Side-chain replacements in an antibody Fv against YtxJ

The target was the bacillithiol system redox-active protein YtxJ from Paenimyroides baculatum.

Target sequence (residues written without a prefix): MNWKVLENSNQIEEIKEASHNKLQLIFKHSTRCIISKMALKNFENDFLLHDVIDAYYLDLIDYRSISNEIADDFRITHQSPQILLIKDGKVVYNESHESIDANVLKEFV

Starting Fv (heavy chain H: and light chain L:, each numbered sequentially): VH: EVQLVESGGGLVQPGGSLRLSCAASGFTFSTAIMHWVRQAPGKGLEWVGLIFSKNLIAIYDPKFQDRATISADNSKNTAYLQMNSLRAEDTAVYYCARSENLALAYWGQGTLVTVSS VL: DIQMTQSPSSLSASVGDRVTITCRASRDVGEYVNWYQQKPGKAPKVLIYYLDKLQEGVPSRFSGSGSGTDYTLTISSLQPEDFATYYCLQTGGTSYTFGQGTKVEIK

This is the structural model for those sequences.
Amino acid sequence: MNWKVLENSNQIEEIKEASHNKLQLIFKHSTRCIISKMALKNFENDFLLHDVIDAYYLDLIDYRSISNEIADDFRITHQSPQILLIKDGKVVYNESHESIDANVLKEFV
Amino acid sequence: EVQLVESGGGLVQPGGSLRLSCAASGFTFSTAIMHWVRQAPGKGLEWVGLIFSKNLIAIYDPKFQDRATISADNSKNTAYLQMNSLRAEDTAVYYCARSENLALAYWGQGTLVTVSS
Amino acid sequence: DIQMTQSPSSLSASVGDRVTITCRASRDVGEYVNWYQQKPGKAPKVLIYYLDKLQEGVPSRFSGSGSGTDYTLTISSLQPEDFATYYCLQTGGTSYTFGQGTKVEIK
């Protein structure tokens, strides 16, 4: 799976703008946590919507400040691991921890 | 209602093995994360390891890596712990638990393993 | 591997007292801390998950907090049913680690 890397604050506005034409996904990942590692692996194995969803990877060890900006901007409490699905500049779905499941994203396509 | 029932405890000689079962009900076992935790008499809790039922990958505390095997059978809603080369310090109550919200939210009542000559 | 050093190992307190139990992690584990209560002969019971979230059915006198490497369970007004042994658990590393436990006894 080819991730777009979320590593600059200006990408948040780029994601919001792109979400008007194509669904945008942010996967917040804690690279040291075994539950987050497995959540990412399972998501990567199950995610089949790359033609209709742009998927961004956010490293929470290196880029916690960007995660906090996302939480403030979208008014969604930071969690780790967490996915956010964005459409028309708004988060339309989020999920965290053991409940992350790529198959649920089909409901938004 | 979530239920976890451990079995397979009892008396084992030093150098022997244990094989414990955790029969689960009341939730979707095939996507659960199942844990084994032990407690020696009068001592604290010790995490042994976990298994992801979805892909059957097990993760262990390094202390147990070389002699423990955690497995699961999704057709039986059952997790297993096998430990080899048992010693007296392996005497403990062994619990299984289910993860929820990154916590061990549901526990069995435990099964006692006694390692003694 | 992350070590959790729990203190005190035991304490005596009266009903109504504020009780504080501390775990120190060998490195920052962020929000990946849980707290458990165990009574004799029983399995542990989760009180606090994800650093400071109260498990359903747990009285609001229990609270969790922390930052950096120091994590705290607080019982704001100790009740007779609260004497038990308490454990912290870190879940932020490549394995899980319990603290050594704190036995809370009534004077």
């Amino acid at each position: 799976m080819n991730w777009k890397v979320l590593e600059n604050s200006n990408q948040i506005e780029e994601i919001k703008e792109a979400s008007h034409n194509k669904l945008q996904l942010i996967f917040k990942h804690s690279t040291r946590c075994i539950i987050s590692k497995m959540a990412l692996k399972n998501f990567e194995n199950d995610f089949l919507l790359h033609d209709v969803i742009d998927a961004y990877y956010l490293d929470l060890i290196d880029y916690r400040s960007i995660s906090n900006e996302i939480a403030d901007d979208f008014r969604i409490t930071h969690q780790s691991p967490q996915i956010l699905l964005i459409k028309d500049g708004k988060v339309v779905y989020n999920e965290s921890h053991e409940s992350i499941d790529a198959n649920v994203l089909k409901e938004f396509v | 209602e979530v239920q976890l029932v451990e079995s397979g405890g009892g008396l084992v000689q030093p150098g022997g093995s244990l094989r414990l079962s955790c029969a689960a009900s009341g939730f979707t076992f095939s996507t659960a994360i199942m844990h084994w935790v032990r407690q020696a008499p009068g001592k604290g809790l010790e995490w042994v390891g976990l298994i992801f039922s979805k892909n059957l990958i097990a993760i262990y505390d390094p202390k147990f890596q070389d002699r423990a095997t955690i497995s699961a059978d999704n057709s039986k809603n059952t997790a297993y712990l096998q430990m080899n080369s048992l010693r007296a310090e392996d005497t403990a109550v062994y619990y299984c638990a289910r993860s929820e919200n990154l916590a061990l939210a549901y526990w069995g009542q435990g099964t006692l393993v006694t390692v003694s000559s | 591997d992350i070590q959790m050093t729990q203190s005190p190992s035991s304490l005596s307190a009266s009903v109504g007292d504020r009780v504080t139990i501390t775990c120190r992690a060998s490195r920052d584990v962020g929000e990946y801390v849980n707290w458990y209560q165990q009574k004799p002969g029983k399995a542990p019971k989760v009180l606090i998950y994800y650093l400071d979230k109260l498990q359903e059915g747990v009285p609001s006198r229990f609270s969790g907090s922390g930052s950096g490497t120091d994590y705290t369970l607080t019982i704001s007004s100790l009740q007779p049913e609260d004497f038990a042994t308490y454990y912290c658990l870190q879940t932020g590393g490549t394995s899980y680690t319990f603290g050594q436990g704190t036995k809370v006894e009534i004077k």

All structures and outcomes described here came from computation, and none was measured in an experiment.

Round 1 changed L:Tyr50 to Asn in CDR-L2. The tyrosine had rested against Gln79 and hydrogen-bonded to the backbone of Ser80. Predicted affinity was higher, and the variant became the template, the design on which further replacements were made. The asparagine only grazed Gln79 and His97, but hydrogen bonds appeared from H:Asn101 to His97 and from L:Glu31 to His78. Removing the ring may have let these other residues settle against the target.

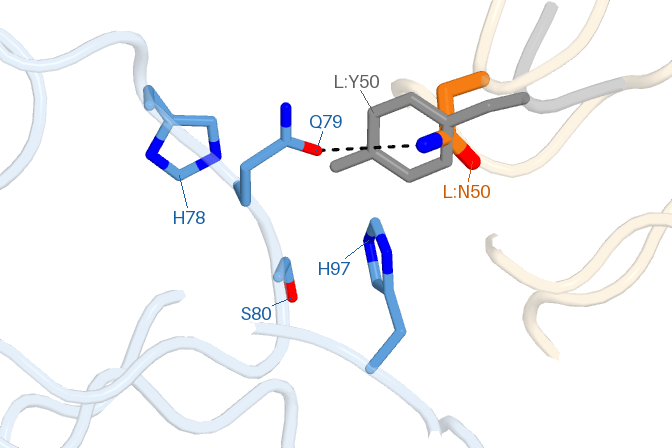
L:Tyr50 to Asn beside His78, Gln79, Ser80 and His97, with the old side chain gray, the new one orange and target residues blue. Throughout, dashed lines are the polar contacts of just the one model drawn; the text counts only contacts that most of the models share.

Round 2 combined L:Thr91 to Pro with L:Gly93 to Asp in CDR-L3. The threonine had scarcely reached Cys33, while the glycine shared a backbone hydrogen bond with Ile34. The pair was predicted to diminish binding and was dropped. L:Asp93 bonded to Arg32 and Lys37, and the Ile34 bond passed to L:Gly92. This shift may have strained the wider interface, since H:Ser99 lost its bond to Glu98 and L:Glu31 its bond to His78.

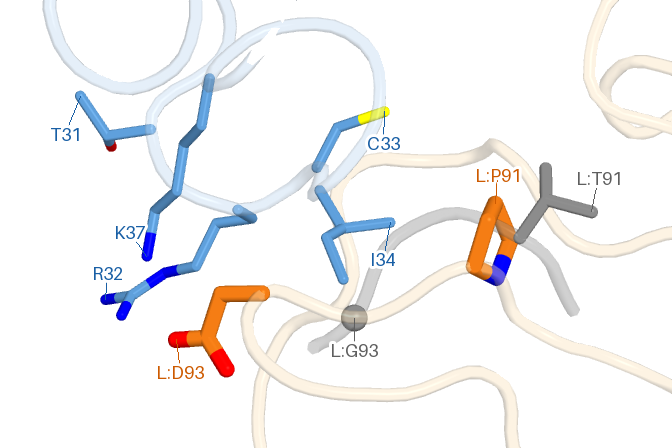
L:Thr91 to Pro and L:Gly93 to Asp, with Arg32, Cys33, Ile34 and Lys37.

In round 3, H:Glu100 to Asn removed a CDR-H3 charge that lay just within reach of Glu98. Predicted affinity was about the same, so the template stood. The asparagine was equally peripheral, suggesting that the two acids had repelled each other little.

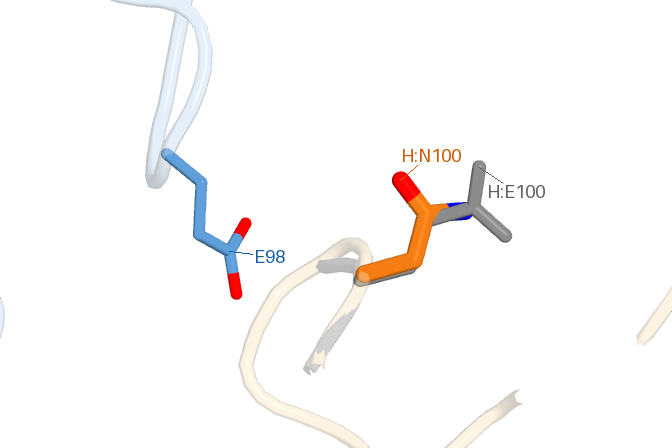
H:Glu100 to Asn near Glu98.

Round 4 tried L:Asn50 to Arg, where the asparagine had lightly touched Gln79 and His97. Predicted affinity was lower, and asparagine stayed. The arginine hydrogen-bonded to Gln79 and the His78 backbone, so its contacts did not explain the loss. Fitting a long, charged side chain here may have cost more than those bonds returned.

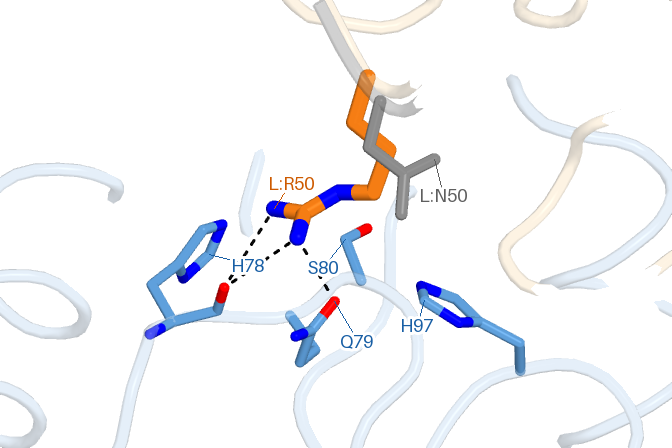
L:Asn50 to Arg beside His78, Gln79, Ser80 and His97.

Round 5 paired L:Thr91 to Pro with L:Thr94 to Ser. Both threonines had made only glancing contacts, the first with Cys33 and the second with Arg32, Ile34 and Lys37. Binding was predicted to be essentially unchanged, and neither was kept. The new residues also stayed at the margin. Three CDR-H3 hydrogen bonds to Glu98 disappeared, with no evident compensation among the contacts.

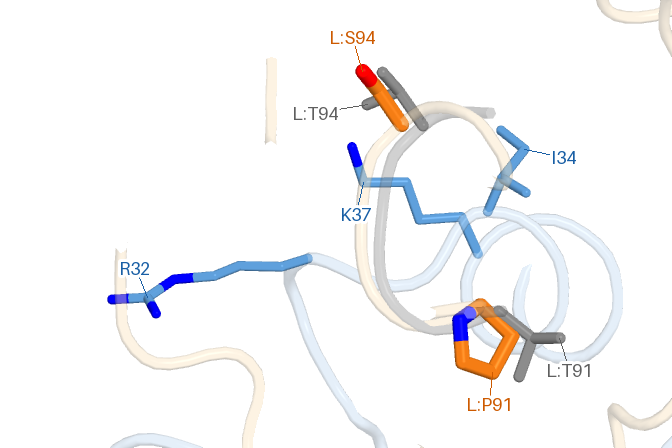
L:Thr91 to Pro and L:Thr94 to Ser, with Arg32, Ile34 and Lys37.

Round 6 made four replacements: H:Ile33 to Val, H:Leu50 to Trp, H:Ser99 to Glu and L:Tyr96 to Trp. The isoleucine and tyrosine had lain against Ile35, which the leucine brushed, and both the isoleucine and serine contacted Glu98. Predicted affinity was far lower, and the set was discarded. The variant could not be placed reliably on the target. Two tryptophans crowding Ile35 and an acid facing Glu98 were plausible causes, though neither was tested separately.

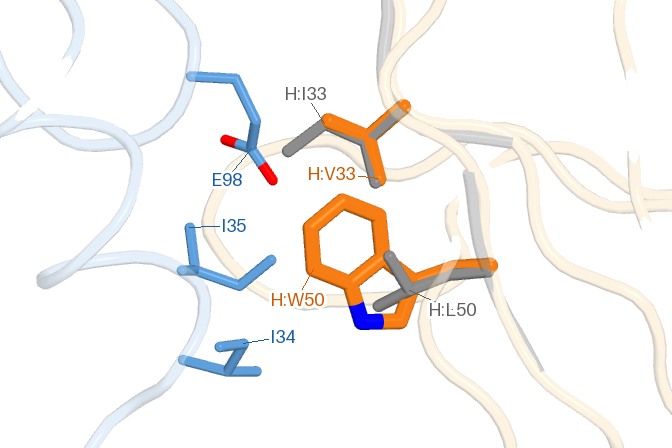
H:Ile33 to Val and H:Leu50 to Trp, laid onto the template's pose near Ile34, Ile35 and Glu98.

Round 7 changed H:Leu50 to Met and H:Ser99 to Phe. The leucine had skimmed Ile35, and the serine had hydrogen-bonded to Glu98. Predicted affinity held level, leaving the template as it was. The methionine met Ile34 and the phenylalanine lay against Ile35 and Glu98, while H:Asn101 lost its bonds to His97 and Glu98. Added nonpolar contact probably balanced the lost polar contact.

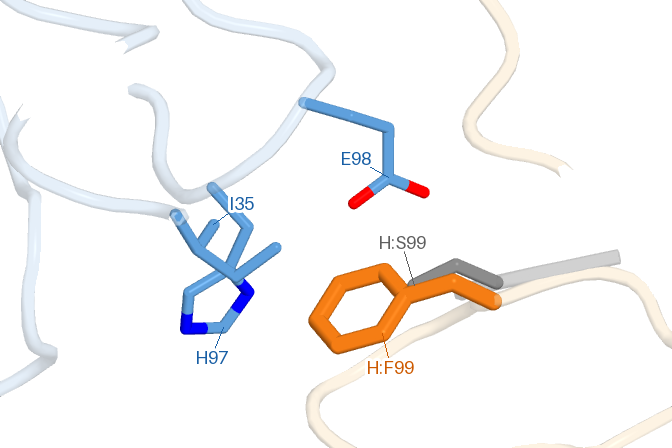
H:Ser99 to Phe among Ile35, His97 and Glu98.

Round 8 altered CDR-H2 with H:Lys54 to Gly and H:Asn55 to Phe. The lysine had formed a salt bridge with Asp46, and the asparagine had sat loosely by Met38 and Asn42. These replacements were predicted to diminish binding and were not retained. The ring covered Met38 and Asn42, but the salt bridge vanished and H:Ile57 came away from Met38. Those losses likely outweighed the new packing.

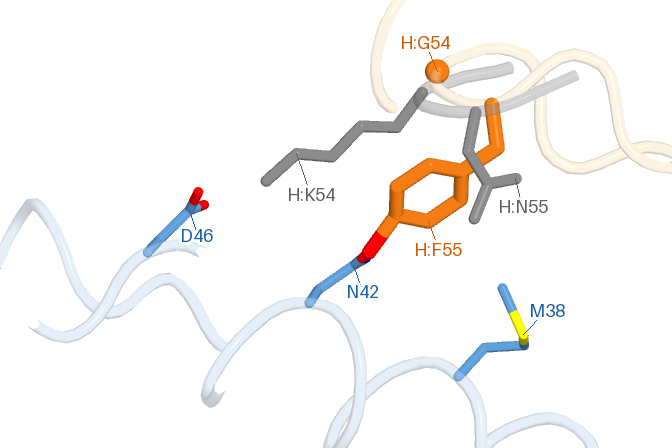
H:Lys54 to Gly and H:Asn55 to Phe, with Met38, Asn42 and Asp46.

Round 9 brought together H:Phe52 to Arg, H:Asn55 to Lys, H:Ser99 to Phe and L:Thr91 to Ser. H:Phe52 had pressed against Ile35 and Met38, and H:Ser99 had bonded to Glu98. The asparagine had grazed Met38 and Asn42, and the threonine Cys33. The combination was predicted to diminish binding sharply and was abandoned. No dependable model of the complex emerged. Placing arginine on a hydrophobic patch was a reasonable suspect, but its effect could not be separated from the rest.

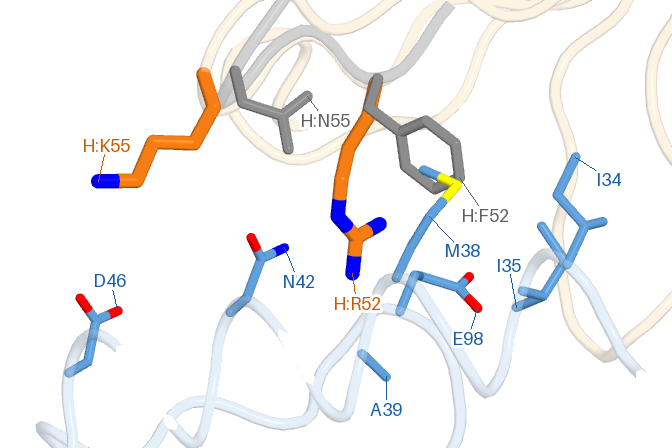
H:Phe52 to Arg and H:Asn55 to Lys near Ile34, Ile35, Met38 and Asn42.

Round 10 tested H:Leu102 to Tyr. The leucine had sat against Ile35 and His97, with a backbone hydrogen bond to Glu98. Predicted affinity came out lower, so leucine remained. The tyrosine kept those contacts and reached Pro81, but H:Asn101 no longer packed against His97. The ring may have been too bulky to fit without disturbing its neighbor.

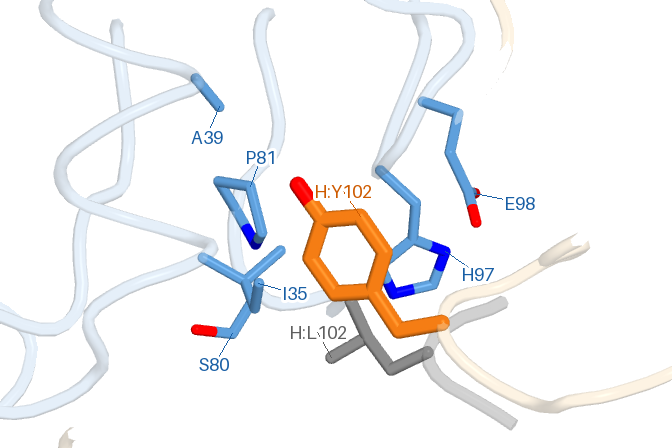
H:Leu102 to Tyr among Ile35, Pro81, His97 and Glu98.

Round 11 comprised L:Gly30 to Asp, L:Asn50 to Tyr, L:Gly93 to Asp and L:Thr94 to Gly. L:Gly30 had lacked a steady partner, L:Gly93 had bonded to the Ile34 backbone, and the other two had made only faint contacts. There was no appreciable change in predicted affinity, and the template was retained. L:Asp30 and L:Asp93 formed salt bridges with Arg64 and Arg32, respectively, and the tyrosine bonded to His78 as L:Glu31 let go of it. The bridges may have offset the return of the tyrosine, which round 1 had disfavored.

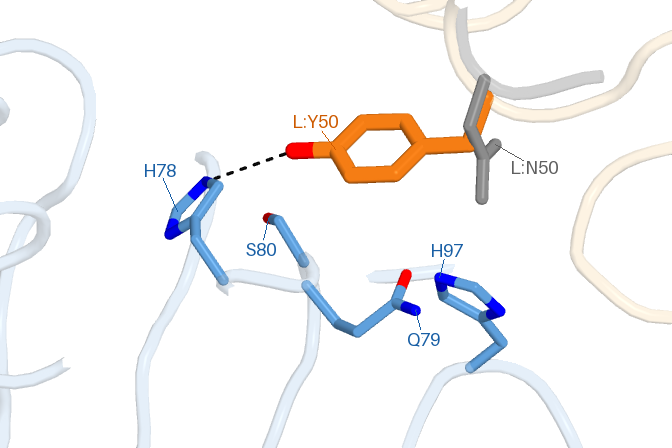
L:Asn50 to Tyr beside His78, Gln79, Ser80 and His97.

In round 12, H:Leu102 to Met varied the residue lying against Ile35 and His97. Binding was predicted to stay about the same, and methionine was not adopted. It preserved the leucine's contacts and added Cys33. Packing around Ile34 increased, but L:Gly93 lost its backbone bond there. One hydrophobic side chain seemed to serve much like another of similar size.

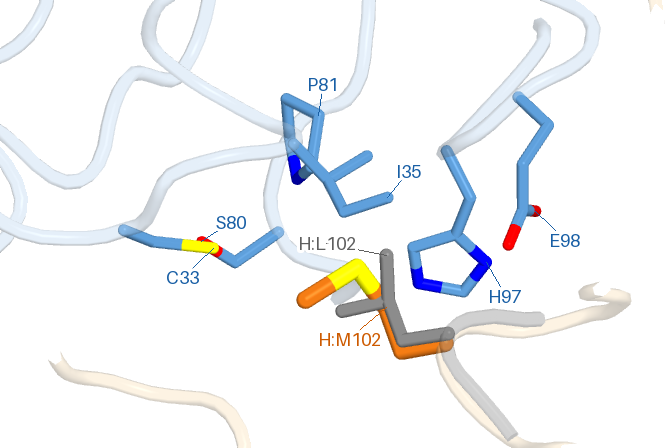
H:Leu102 to Met among Cys33, Ile35, His97 and Glu98.

Round 13 changed L:Arg27 to Asn in CDR-L1, where the arginine had stood close to the similarly charged Arg32. Predicted affinity hardly moved, and the template stood. The asparagine made only a passing contact with Arg32. Any repulsion had probably been weak, perhaps because water screened the two flexible side chains.

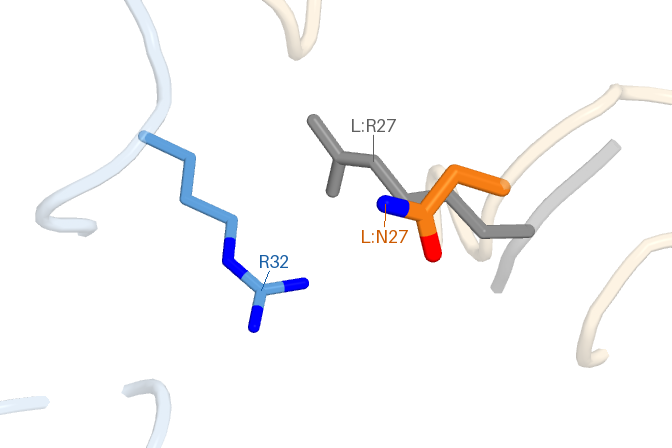
L:Arg27 to Asn near Arg32.

Round 14 joined H:Ile57 to Glu with H:Leu102 to Ser. The isoleucine had leaned on Met38, and the leucine on Ile35 and His97. Together they were predicted to boost binding, and both entered the template. The glutamate kept the Met38 contact and added a salt bridge with Lys41. The serine gave up Ile35 but hydrogen-bonded to His97 and retained the backbone bond to Glu98. Among other shifts, L:Lys53 came against Gln79, while H:Asn101 lost its hydrogen bond to His97 and L:Gly93 its bond to Ile34. Either new polar pairing could have contributed to the gain.

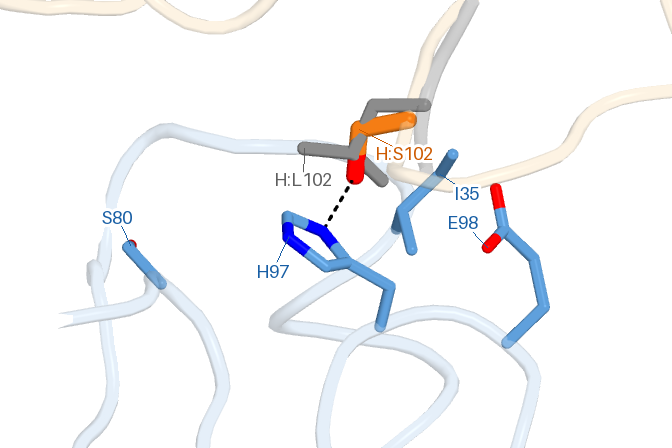
H:Leu102 to Ser among Ile35, Ser80, His97 and Glu98.

Round 15 tried H:Leu50 to Ile, at a position that now only brushed Ile34. Predicted affinity was higher, and the replacement was carried forward. The isoleucine packed against Ile34, and H:Glu100 gained a backbone hydrogen bond to Glu98. Since the two side chains have the same size, branching closer to the backbone probably gave a better fit.

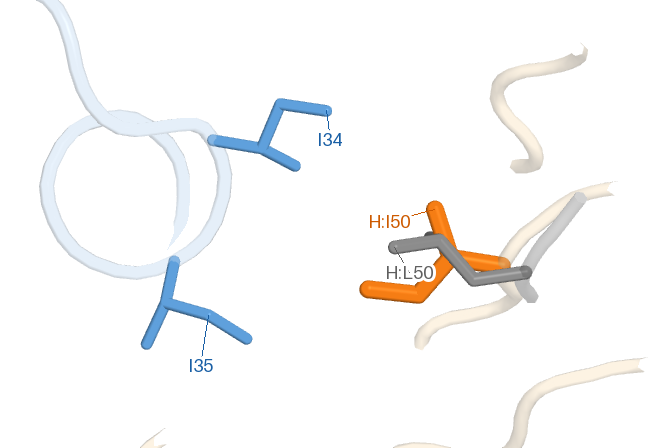
H:Leu50 to Ile beside Ile34 and Ile35.

Round 16 changed H:Ser102 to Leu, replacing the hydroxyl that had bonded to His97. This was predicted to diminish binding, so serine stayed. The leucine regained Ile35, but the His97 hydrogen bond was lost and L:Lys53 left Gln79. This comparison isolated a benefit of serine and, with the tyrosine and methionine results, suggested that a small polar partner for His97 mattered more than hydrophobic bulk.

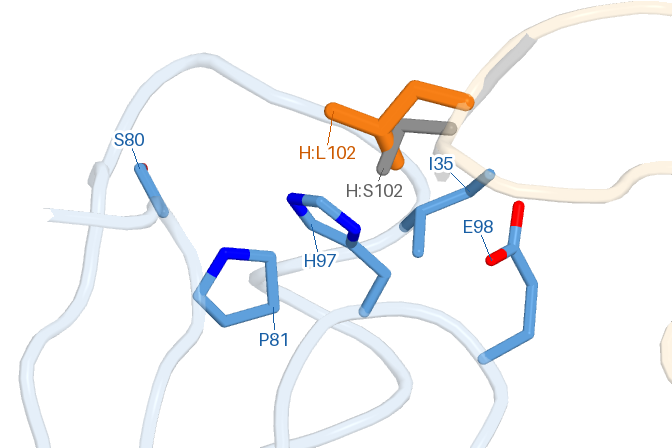
H:Ser102 to Leu among Ile35, Pro81, His97 and Glu98.

Round 17 examined H:Asn101 to Phe. The asparagine had rested on His97 and made a backbone hydrogen bond to Glu98. The variant had lower predicted affinity and was set aside. The phenylalanine preserved both contacts, but packing was lost between H:Ser102 and His97 and between L:Lys53 and Gln79. In these surroundings, the ring seemed to unsettle other contacts without adding any.

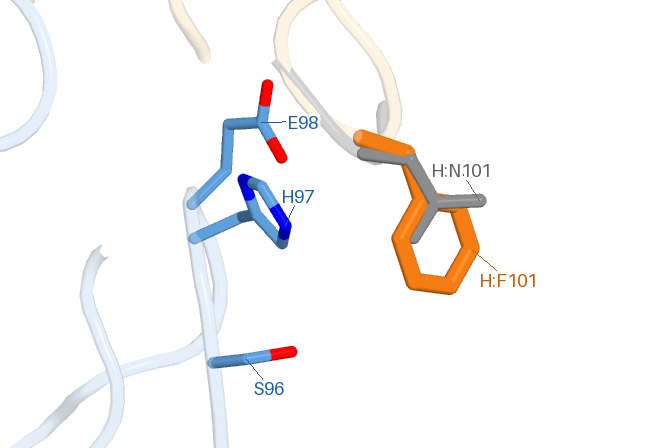
H:Asn101 to Phe beside Ser96, His97 and Glu98.

Round 18 combined H:Ile33 to Val, H:Asn101 to Phe, L:Lys53 to Gln and L:Gly93 to Asp. The isoleucine had contacted Ile35 and Glu98, the asparagine His97 and Glu98, and the lysine Gln79, while the glycine skirted Arg32 and Ile34. The set was predicted to boost binding and became the template. The valine kept only Glu98, the phenylalanine behaved as before, the glutamine had no stable partner, and the aspartate lightly touched Arg32, Cys33 and Ile34. Framework residue H:Trp47 newly met Ile34. Because the phenylalanine alone had been unfavorable, its companions apparently offset or accommodated it, although the contacts did not clearly show how.

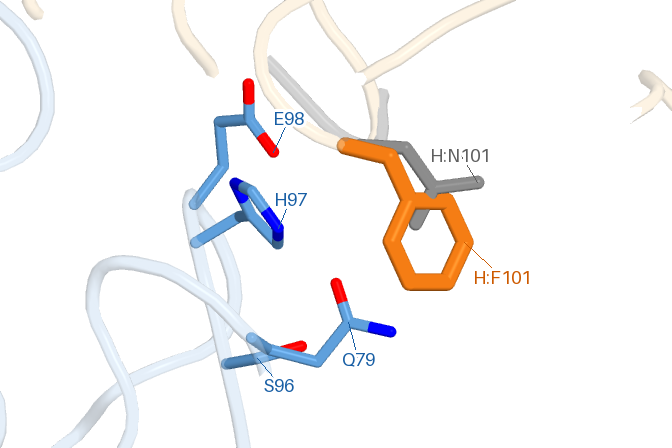
H:Asn101 to Phe with Gln79, Ser96, His97 and Glu98.

The round 18 design was the best overall, with predicted affinity far higher than at the start and a confidently modelled interface. Its new residues were H:Val33, H:Ile50, H:Glu57, H:Phe101, H:Ser102, L:Asn50, L:Gln53 and L:Asp93.

Final sequence: VH: EVQLVESGGGLVQPGGSLRLSCAASGFTFSTAVMHWVRQAPGKGLEWVGIIFSKNLEAIYDPKFQDRATISADNSKNTAYLQMNSLRAEDTAVYYCARSEFSALAYWGQGTLVTVSS VL: DIQMTQSPSSLSASVGDRVTITCRASRDVGEYVNWYQQKPGKAPKVLIYNLDQLQEGVPSRFSGSGSGTDYTLTISSLQPEDFATYYCLQTGDTSYTFGQGTKVEIK

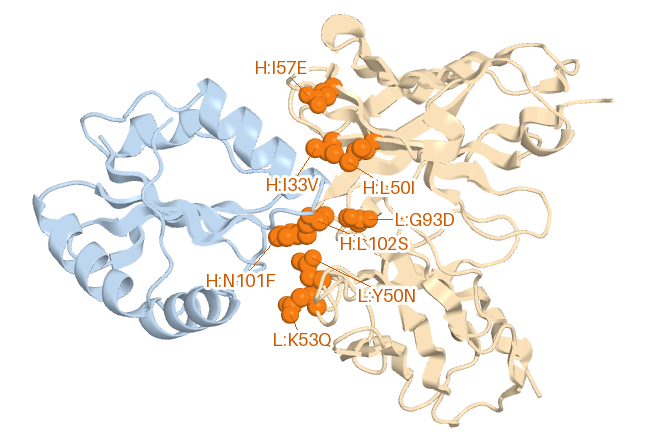
The whole final complex, with the target pale blue, the binder pale orange and side chains that differ from the start as orange spheres.

The predictions favored a binder that covered the helical patch of Ile34, Ile35 and Met38 with well-fitted hydrophobic side chains: H:Trp47, H:Ile50, H:Phe52, H:Ile59 and L:Tyr96. Polar partners lined its edge, with H:Lys54 facing Asp46, H:Glu57 facing Lys41 and H:Asn55 bonding to Asn42, though none was tested alone. At His97 and Glu98, the preferred arrangement was a small hydroxyl side chain at H:102, alongside hydrogen bonds from H:Ser99 and the CDR-H3 backbone. On the light chain, acidic L:Glu31 engaged Arg64 and His78, L:Tyr32 bonded to Ser30 and Ser80, and compact asparagine suited L:50.

The predictions argued against tyrosine or arginine at L:50, bulk at H:102, and phenylalanine at H:101 on its own. They also disfavored combinations that removed the Asp46 salt bridge or put tryptophans or a positive charge beside Ile35. Extra contacts at the replaced residue often failed to raise predicted affinity, and the favored side chains were generally those that fitted together with the rest of the interface.